# A minibinder against an HTH LysR-type domain

The starting design is a 74-residue minibinder that lays a three-stranded sheet against the helices of its target, an HTH LysR-type domain-containing protein.

Target: MSPRLRAVAHLRLRLSDDLSIGPGKARLLEAIAETGSIAAAGRRLKMSYKRAWSLVEEMNRAFAEPLVTSARGGSSGGGASLTATGRQVAAGYRRVEERAEAAVAEEISALRSLLAPTGTPQEGSRNEK

Starting binder: DSSEELIEEAKKAIEVAKELAEKYNGVLMFEFDKEKKSFALMLIIKVDGKSYGLMKIFDYENDEVREALKKLVQ

Modelled complex:
Amino acid sequence: MSPRLRAVAHLRLRLSDDLSIGPGKARLLEAIAETGSIAAAGRRLKMSYKRAWSLVEEMNRAFAEPLVTSARGGSSGGGASLTATGRQVAAGYRRVEERAEAAVAEEISALRSLLAPTGTPQEGSRNEK
Amino acid sequence: DSSEELIEEAKKAIEVAKELAEKYNGVLMFEFDKEKKSFALMLIIKVDGKSYGLMKIFDYENDEVREALKKLVQ
Repeated sequence: MSPRLRAVAHLRLRLSDDLSIGPGKARLLEAIAETGSIAAAGRRLKMSYKRAWSLVEEMNRAFAEPLVTSARGGSSGGGASLTATGRQVAAGYRRVEERAEAAVAEEISALRSLLAPTGTPQEGSRNEK
Repeated sequence: DSSEELIEEAKKAIEVAKELAEKYNGVLMFEFDKEKKSFALMLIIKVDGKSYGLMKIFDYENDEVREALKKLVQ
């Protein structure tokens, strides 16, 4: 049994009239930090190169400081890394996600207790084996 | 030749982007995606408290064009 299904999914933070941060942008920032490349991050997320660059451009334009910048010594023909602000935004998104999940845990548990049995065998209800 | 036109267009875009980045203390980024044969250029500047962006992507045909583009950004 896997009772650890995250209940708060697809959280989208509307930070201004012109900018929202959802799971896609958060994953992109994290992937850039991990891979050192916008191209590689896009491939990991099955996101087109043009889409990945467009999201980076949108975020870099929206915040007072850029979130993504050129990596020093990008040896494979360029590279990218998160700025301090970029790391704050990515971490902040995950912190909001974590807090939201924690804040509604009891409500989610109550809702889950109302679910119909789905095929997980109950003790004593198996086909009499 | 479409490759020569692409290289010249990229050269002009890079030169303008470098000048604007220096003038406004902007962020200039570029990256090559070898699998897609694409070169991307992004500039973000701040003028009077507002941010402005330029993004261009150039789809090149072969490694010779890629190497020529790489020389432009070195």

The middle of the sheet covers the target's Tyr49 and Trp53. One flank meets target residues Ser37 to Arg43, and the other reaches Asn60, Arg61 and the loop beyond. All structures and binding outcomes here are computed predictions, not laboratory measurements.

Each round starts from the incumbent, the best design so far. Replaced residues are always the binder's, and their partners are the target's unless stated otherwise.

## The face of the sheet

Round 1 changes valine 27 to alanine, glutamate 31 to arginine, aspartate 33 to lysine and serine 38 to glutamate. Val27 rests on Pro66, Glu31 hydrogen-bonds to Ser37, Trp53 and the backbone of Ile38 and Ala39, Asp33 pairs with Arg43, and Ser38 touches Tyr49. The variant ranks lower and cannot be placed reliably. The two charge reversals are plausible culprits, though neither is isolated here.

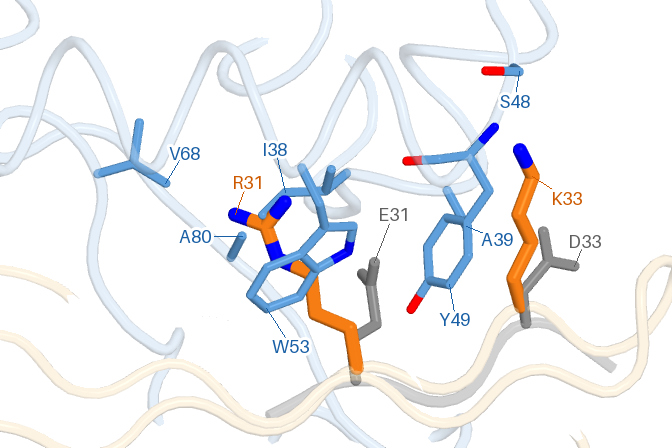
Glutamate 31 to arginine and aspartate 33 to lysine, overlaid on the earlier pose near target Ala39, Tyr49 and Trp53, with old side chains gray, new ones orange and target residues blue. Throughout, dashed lines are the polar contacts of just the one model drawn; the discussion ignores those that don't recur across predictions.

Round 2 changes methionine 55 to leucine, where the third strand lies against Trp53, Ser54 and Glu57. This is predicted to boost binding greatly and becomes the incumbent. Leucine keeps the same partners, and binder Ile57 gains contact with Tyr49. A less flexible hydrophobic side chain may seat the strand more snugly.

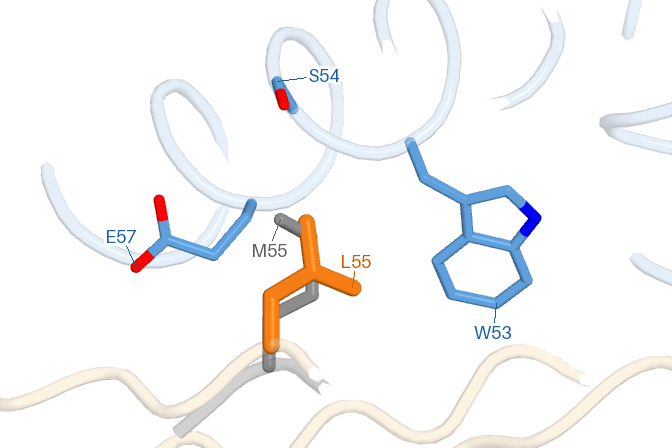
Methionine 55 to leucine, beside target Trp53, Ser54 and Glu57.

In round 3, methionine 42 to lysine alters a central residue touching Trp53, Val56, Glu57 and Asn60. The variant ranks far lower, with no dependable binding mode. Burying a charge probably costs more than nearby Glu57 can repay.

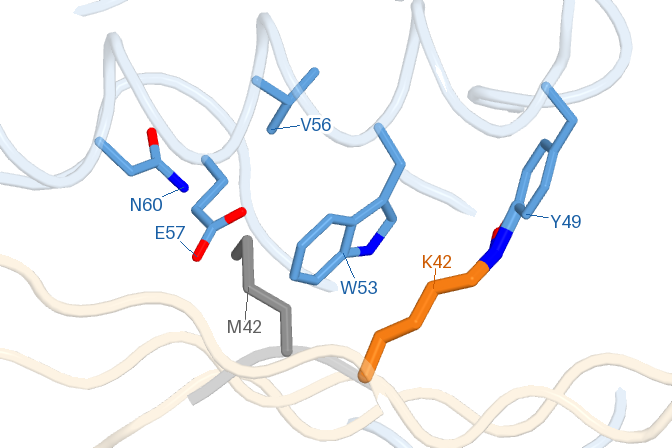
Methionine 42 to lysine, among target Trp53, Val56, Glu57 and Asn60.

## The margins of the sheet

Round 4 tries serine 38 to glutamate alone, at the contact with Tyr49. It is expected to reduce affinity. Glutamate still touches the tyrosine, and binder Asp59 regains its original salt bridge with Lys50, so the contacts do not explain the decline.

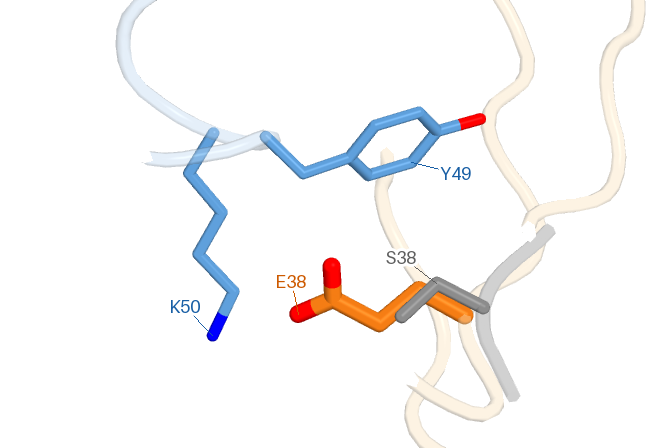
Serine 38 to glutamate, near target Tyr49 and Lys50.

Round 5 changes lysine 46 to methionine, at a residue that hydrogen-bonds to the backbone of Ala64. The replacement is predicted to be deleterious. Methionine only grazes Ala64, and although similar in length it lacks the amino group that presumably makes the bond.

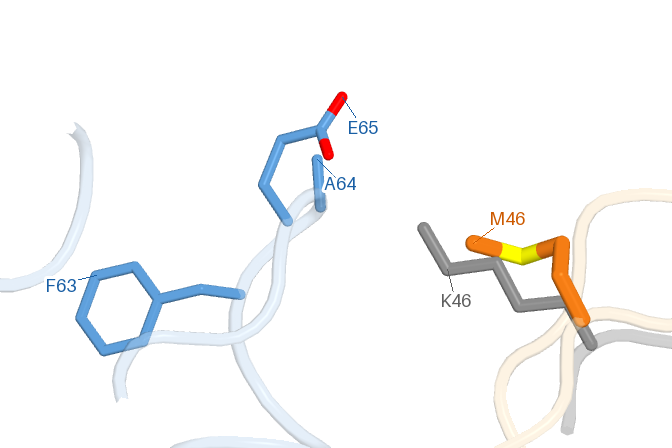
Lysine 46 to methionine, beside target Phe63, Ala64 and Glu65.

Isoleucine 44 to alanine, in round 6, shortens a side chain lying against Asn60 and Arg61. Predicted binding diminishes sharply. Alanine keeps no consistent contact, which suggests that bulk is needed to reach this end of the target helix.

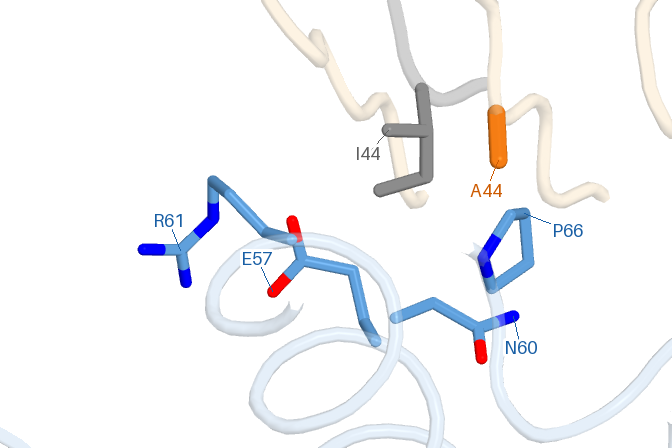
Isoleucine 44 to alanine, facing target Asn60 and Arg61.

## The first strand and its turn

Round 7 changes phenylalanine 32 to isoleucine, at a first-strand position with no regular target partner. The variant ranks higher and takes over as incumbent. The backbone of Ile32 now hydrogen-bonds to that of Gly77, and binder Lys36 reaches Tyr49, while binder Glu31 loses its packing against Ile38. Beta-branched residues suit strands, so isoleucine may help by positioning the main chain.

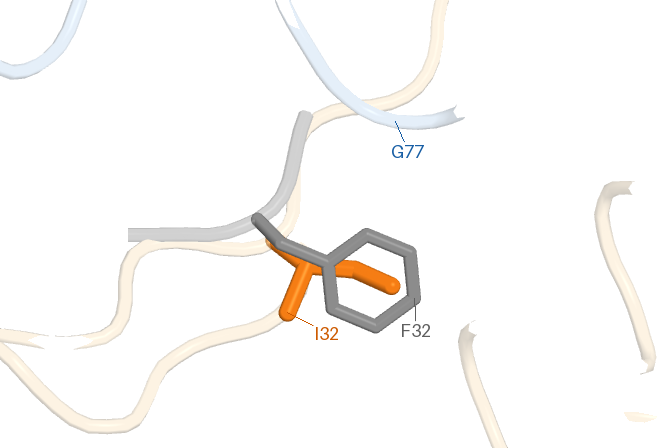
Phenylalanine 32 to isoleucine, next to target Gly77.

Round 8 returns to the Tyr49 contact with serine 38 to threonine. This is predicted to be strongly deleterious. Threonine still meets Tyr49, but binder Lys36 no longer does; perhaps even one added methyl group disturbs the turn.

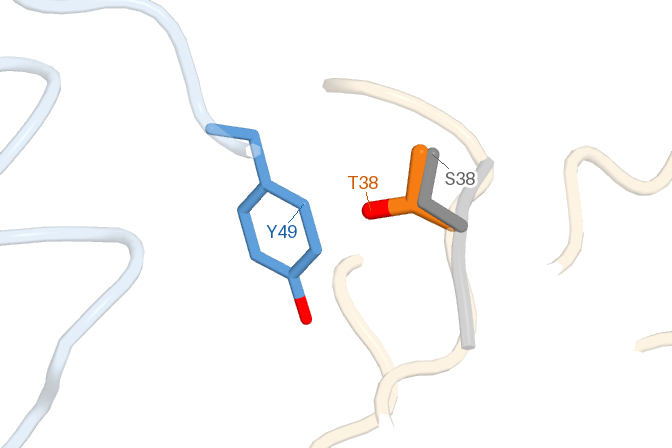
Serine 38 to threonine, against target Tyr49.

In round 9, glutamate 35 to leucine alters a turn residue that lies against Arg43 and forms a salt bridge with it. The change is predicted to be neutral, and the incumbent stays. Leucine keeps the packing without the charge. The bridge may matter little because binder Asp33 also pairs with Arg43.

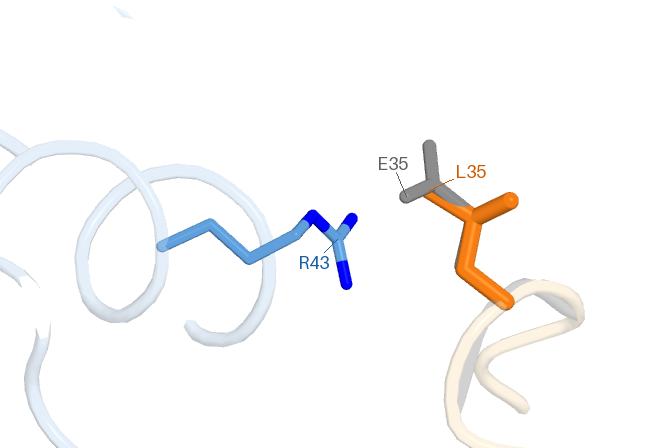
Glutamate 35 to leucine, beside target Arg43.

## The two flanks

Round 10 changes lysine 46 to phenylalanine, where the lysine rests on Ala64 and bonds to its backbone. A large reduction in affinity is expected. Like methionine, the ring hardly reaches Ala64 and cannot donate the hydrogen bond, which points to a need for a polar tip.

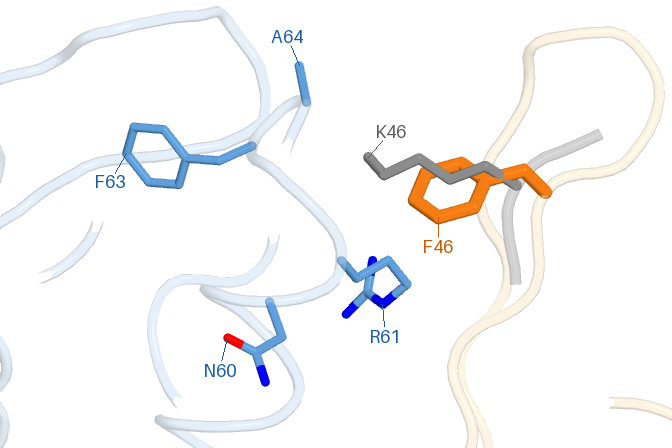
Lysine 46 to phenylalanine, near target Asn60, Arg61, Phe63 and Ala64.

Round 11 tries serine 38 to glutamine, again beside Tyr49. It ranks far lower. Glutamine keeps that contact and binder Glu31 recovers Ile38, but binder Lys36 leaves Tyr49. All three single replacements here are larger than serine, so crowding is possible, though the contacts do not establish it.

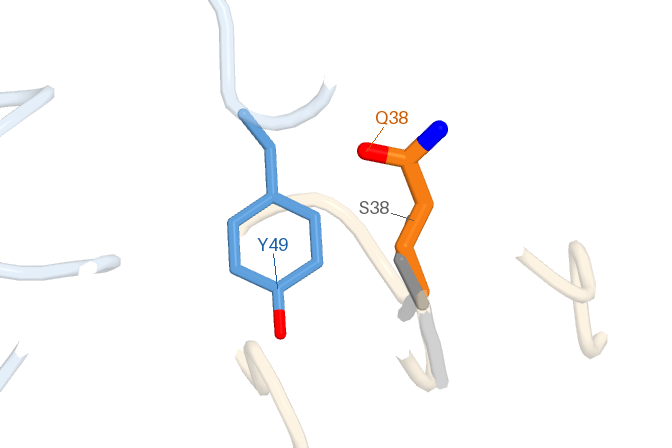
Serine 38 to glutamine, against target Tyr49.

## Around the target's Tyr49 and Trp53

Round 12 isolates glutamate 31 to arginine. In the incumbent, this glutamate hydrogen-bonds to Ser37, Tyr49, Trp53 and the Ala39 backbone. The replacement is predicted to diminish binding severely, and no reliable pose emerges. The site appears to offer hydrogen-bond donors, including backbone amides at the start of a helix, which suit a carboxylate and not a long cation.

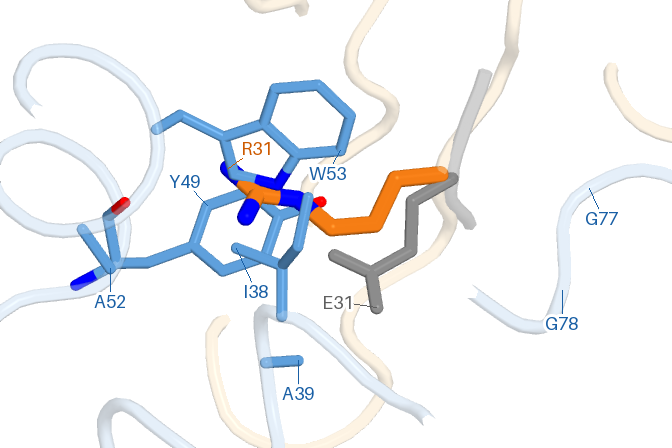
Glutamate 31 to arginine, overlaid on the earlier pose near target Ala39, Tyr49 and Trp53.

Round 13 combines glutamate 31 to histidine, glutamate 35 to leucine, methionine 42 to isoleucine and leucine 55 to phenylalanine. These involve the polar network just described, the Arg43 bridge and two residues covering Trp53. The combination ranks far lower, and its placement is uncertain. Losing the carboxylate at 31 could suffice, but the individual effects cannot be separated.

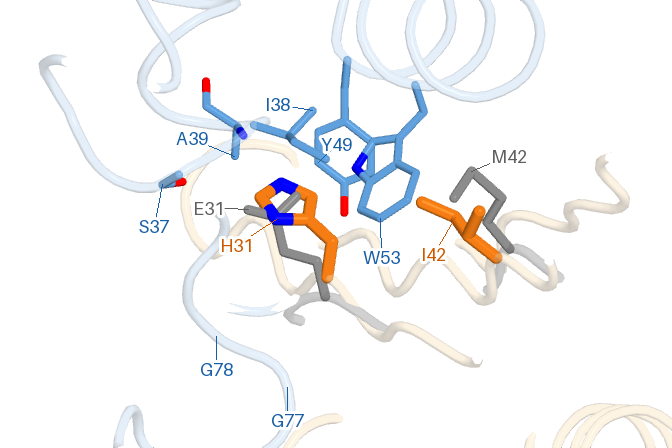
Glutamate 31 to histidine and methionine 42 to isoleucine, overlaid on the earlier pose near target Ser37, Tyr49 and Trp53.

Round 14 probes the same network with glutamate 31 to alanine. This is expected to reduce affinity greatly. Alanine touches Trp53 and Gly78 but makes none of the hydrogen bonds. Since a small neutral residue also fares poorly, the carboxylate itself seems to be what counts.

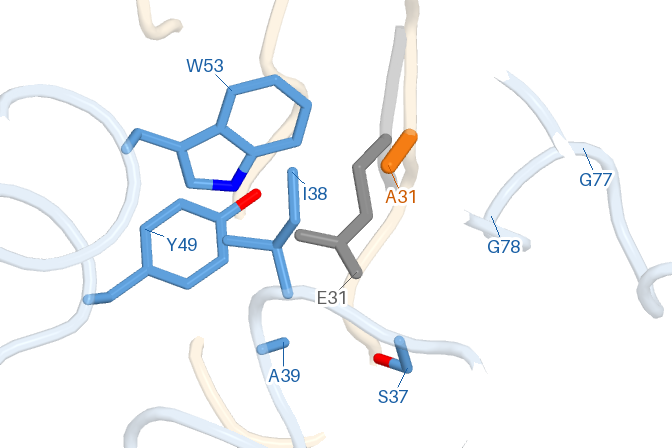
Glutamate 31 to alanine, among target Ser37, Ala39, Tyr49, Trp53 and Gly78.

## The second strand and the C-terminal helix

Round 15 repeats isoleucine 44 to alanine on the present incumbent, at the contact with Asn60 and Arg61. Again it ranks far lower. Alanine reaches only Asn60, and across the sheet binder Glu35 and Lys36 lose their packing on Arg43 and Tyr49. The isoleucine may therefore help set how the whole sheet sits.

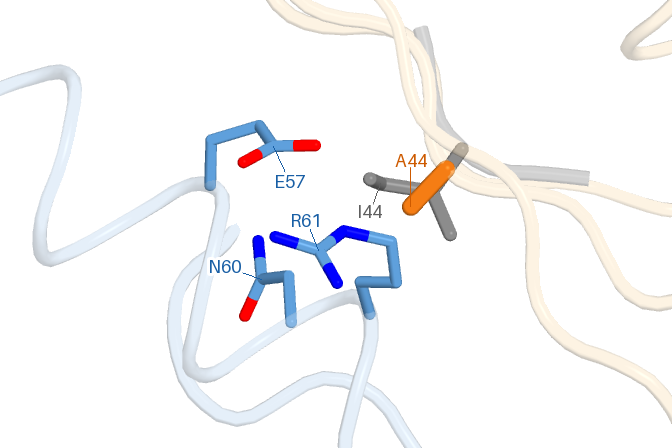
Isoleucine 44 to alanine, near target Glu57, Asn60 and Arg61.

In round 16, valine 73 to alanine alters a residue of the binder's second helix that just brushes Ser76 and Gly77. The change is predicted to be deleterious. That light contact disappears, and binder Lys36 leaves Tyr49 as binder Glu31 regains Ile38. Valine may be supporting the binder's own packing near this target loop.

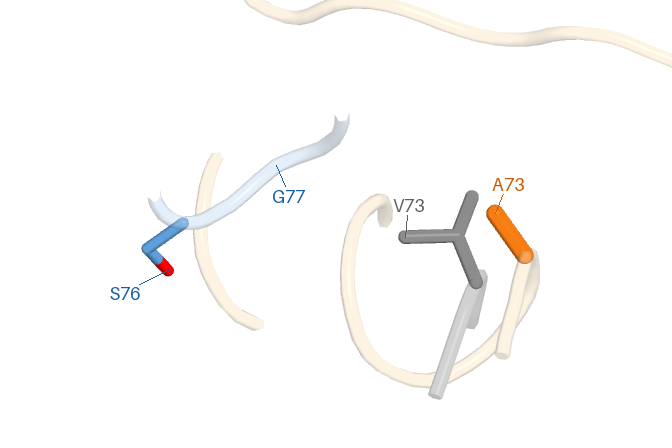
Valine 73 to alanine, near target Ser76 and Gly77.

Round 17 changes alanine 40 to histidine, directly against Tyr49 and Trp53. Predicted binding falls steeply, and the complex has no trustworthy arrangement. There is probably no room for a ring between the sheet and these aromatic side chains.

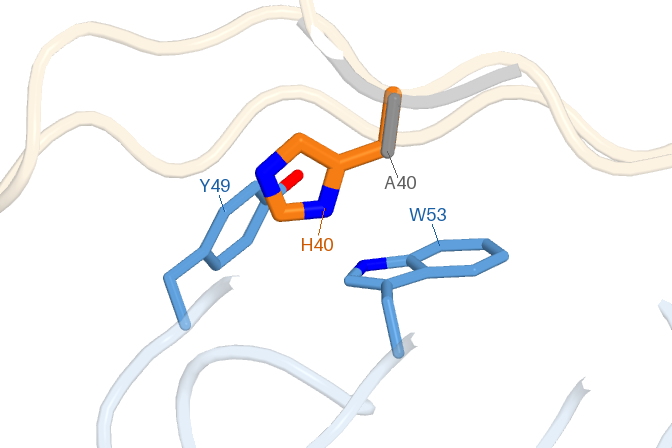
Alanine 40 to histidine, overlaid on the earlier pose beside target Tyr49 and Trp53.

## Across the three strands

Round 18 combines valine 27 to asparagine, serine 38 to glutamine, glycine 53 to serine and leucine 54 to lysine. Val27 rests on Pro66 and Ser38 on Tyr49, while Gly53 skims Glu57 and Arg61 and Leu54 skims Glu57. The set is predicted to be beneficial and becomes the incumbent.

Binder Ser53 now hydrogen-bonds to Glu57 and Arg61. Asn27 has no lasting partner, Gln38 stays on Tyr49, and Lys54 remains marginal. Elsewhere in the binder, Glu31 regains Ile38, Lys36 leaves Tyr49, and Met42 loses Val56 and Asn60. The serine's bonds are an attractive explanation, but no variant isolates them. Glutamine 38 ranked far lower alone, so its partners may offset it or change its surroundings.

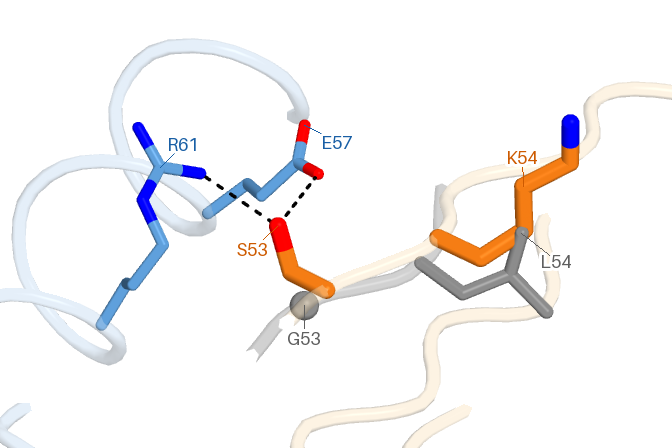
Glycine 53 to serine and leucine 54 to lysine, beside target Glu57 and Arg61.

## What the target asks of a binder

The best design overall is that of round 18, which also carries Leu55 and Ile32. It ranks far higher than the start, and its interface is predicted with confidence.

Final binder: DSSEELIEEAKKAIEVAKELAEKYNGNLMFEIDKEKKQFALMLIIKVDGKSYSKLKIFDYENDEVREALKKLVQ

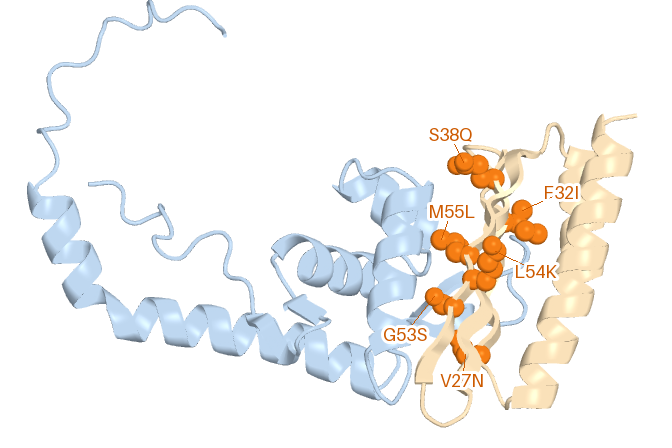
The final complex, with the target pale blue, the binder pale orange and side chains that differ from the start as orange spheres.

The predictions favor a binder carboxylate at 31, bonded to the target's Ser37, Tyr49, Trp53 and the backbone of Ile38 and Ala39. Around the target's Trp53 they favor a close hydrophobic surface, with a small alanine at binder position 40, methionine at 42 and leucine at 55. Isoleucine suits 44, against the target's Asn60, and also 32, beside its Gly77.

At the edges, the predictions favor lysine at binder position 46 for the target's Ala64 backbone, and valine over alanine at 73. Position 35 tolerates losing its charge with binder Asp33 in place. Serine at 53 complements the target's Glu57 and Arg61, though its support comes only from a combination.

The changes predicted to hurt are removing the acid at 31, adding bulk at 40, putting a positive charge at 42, trimming 44, making 46 hydrophobic, and enlarging serine 38 on its own.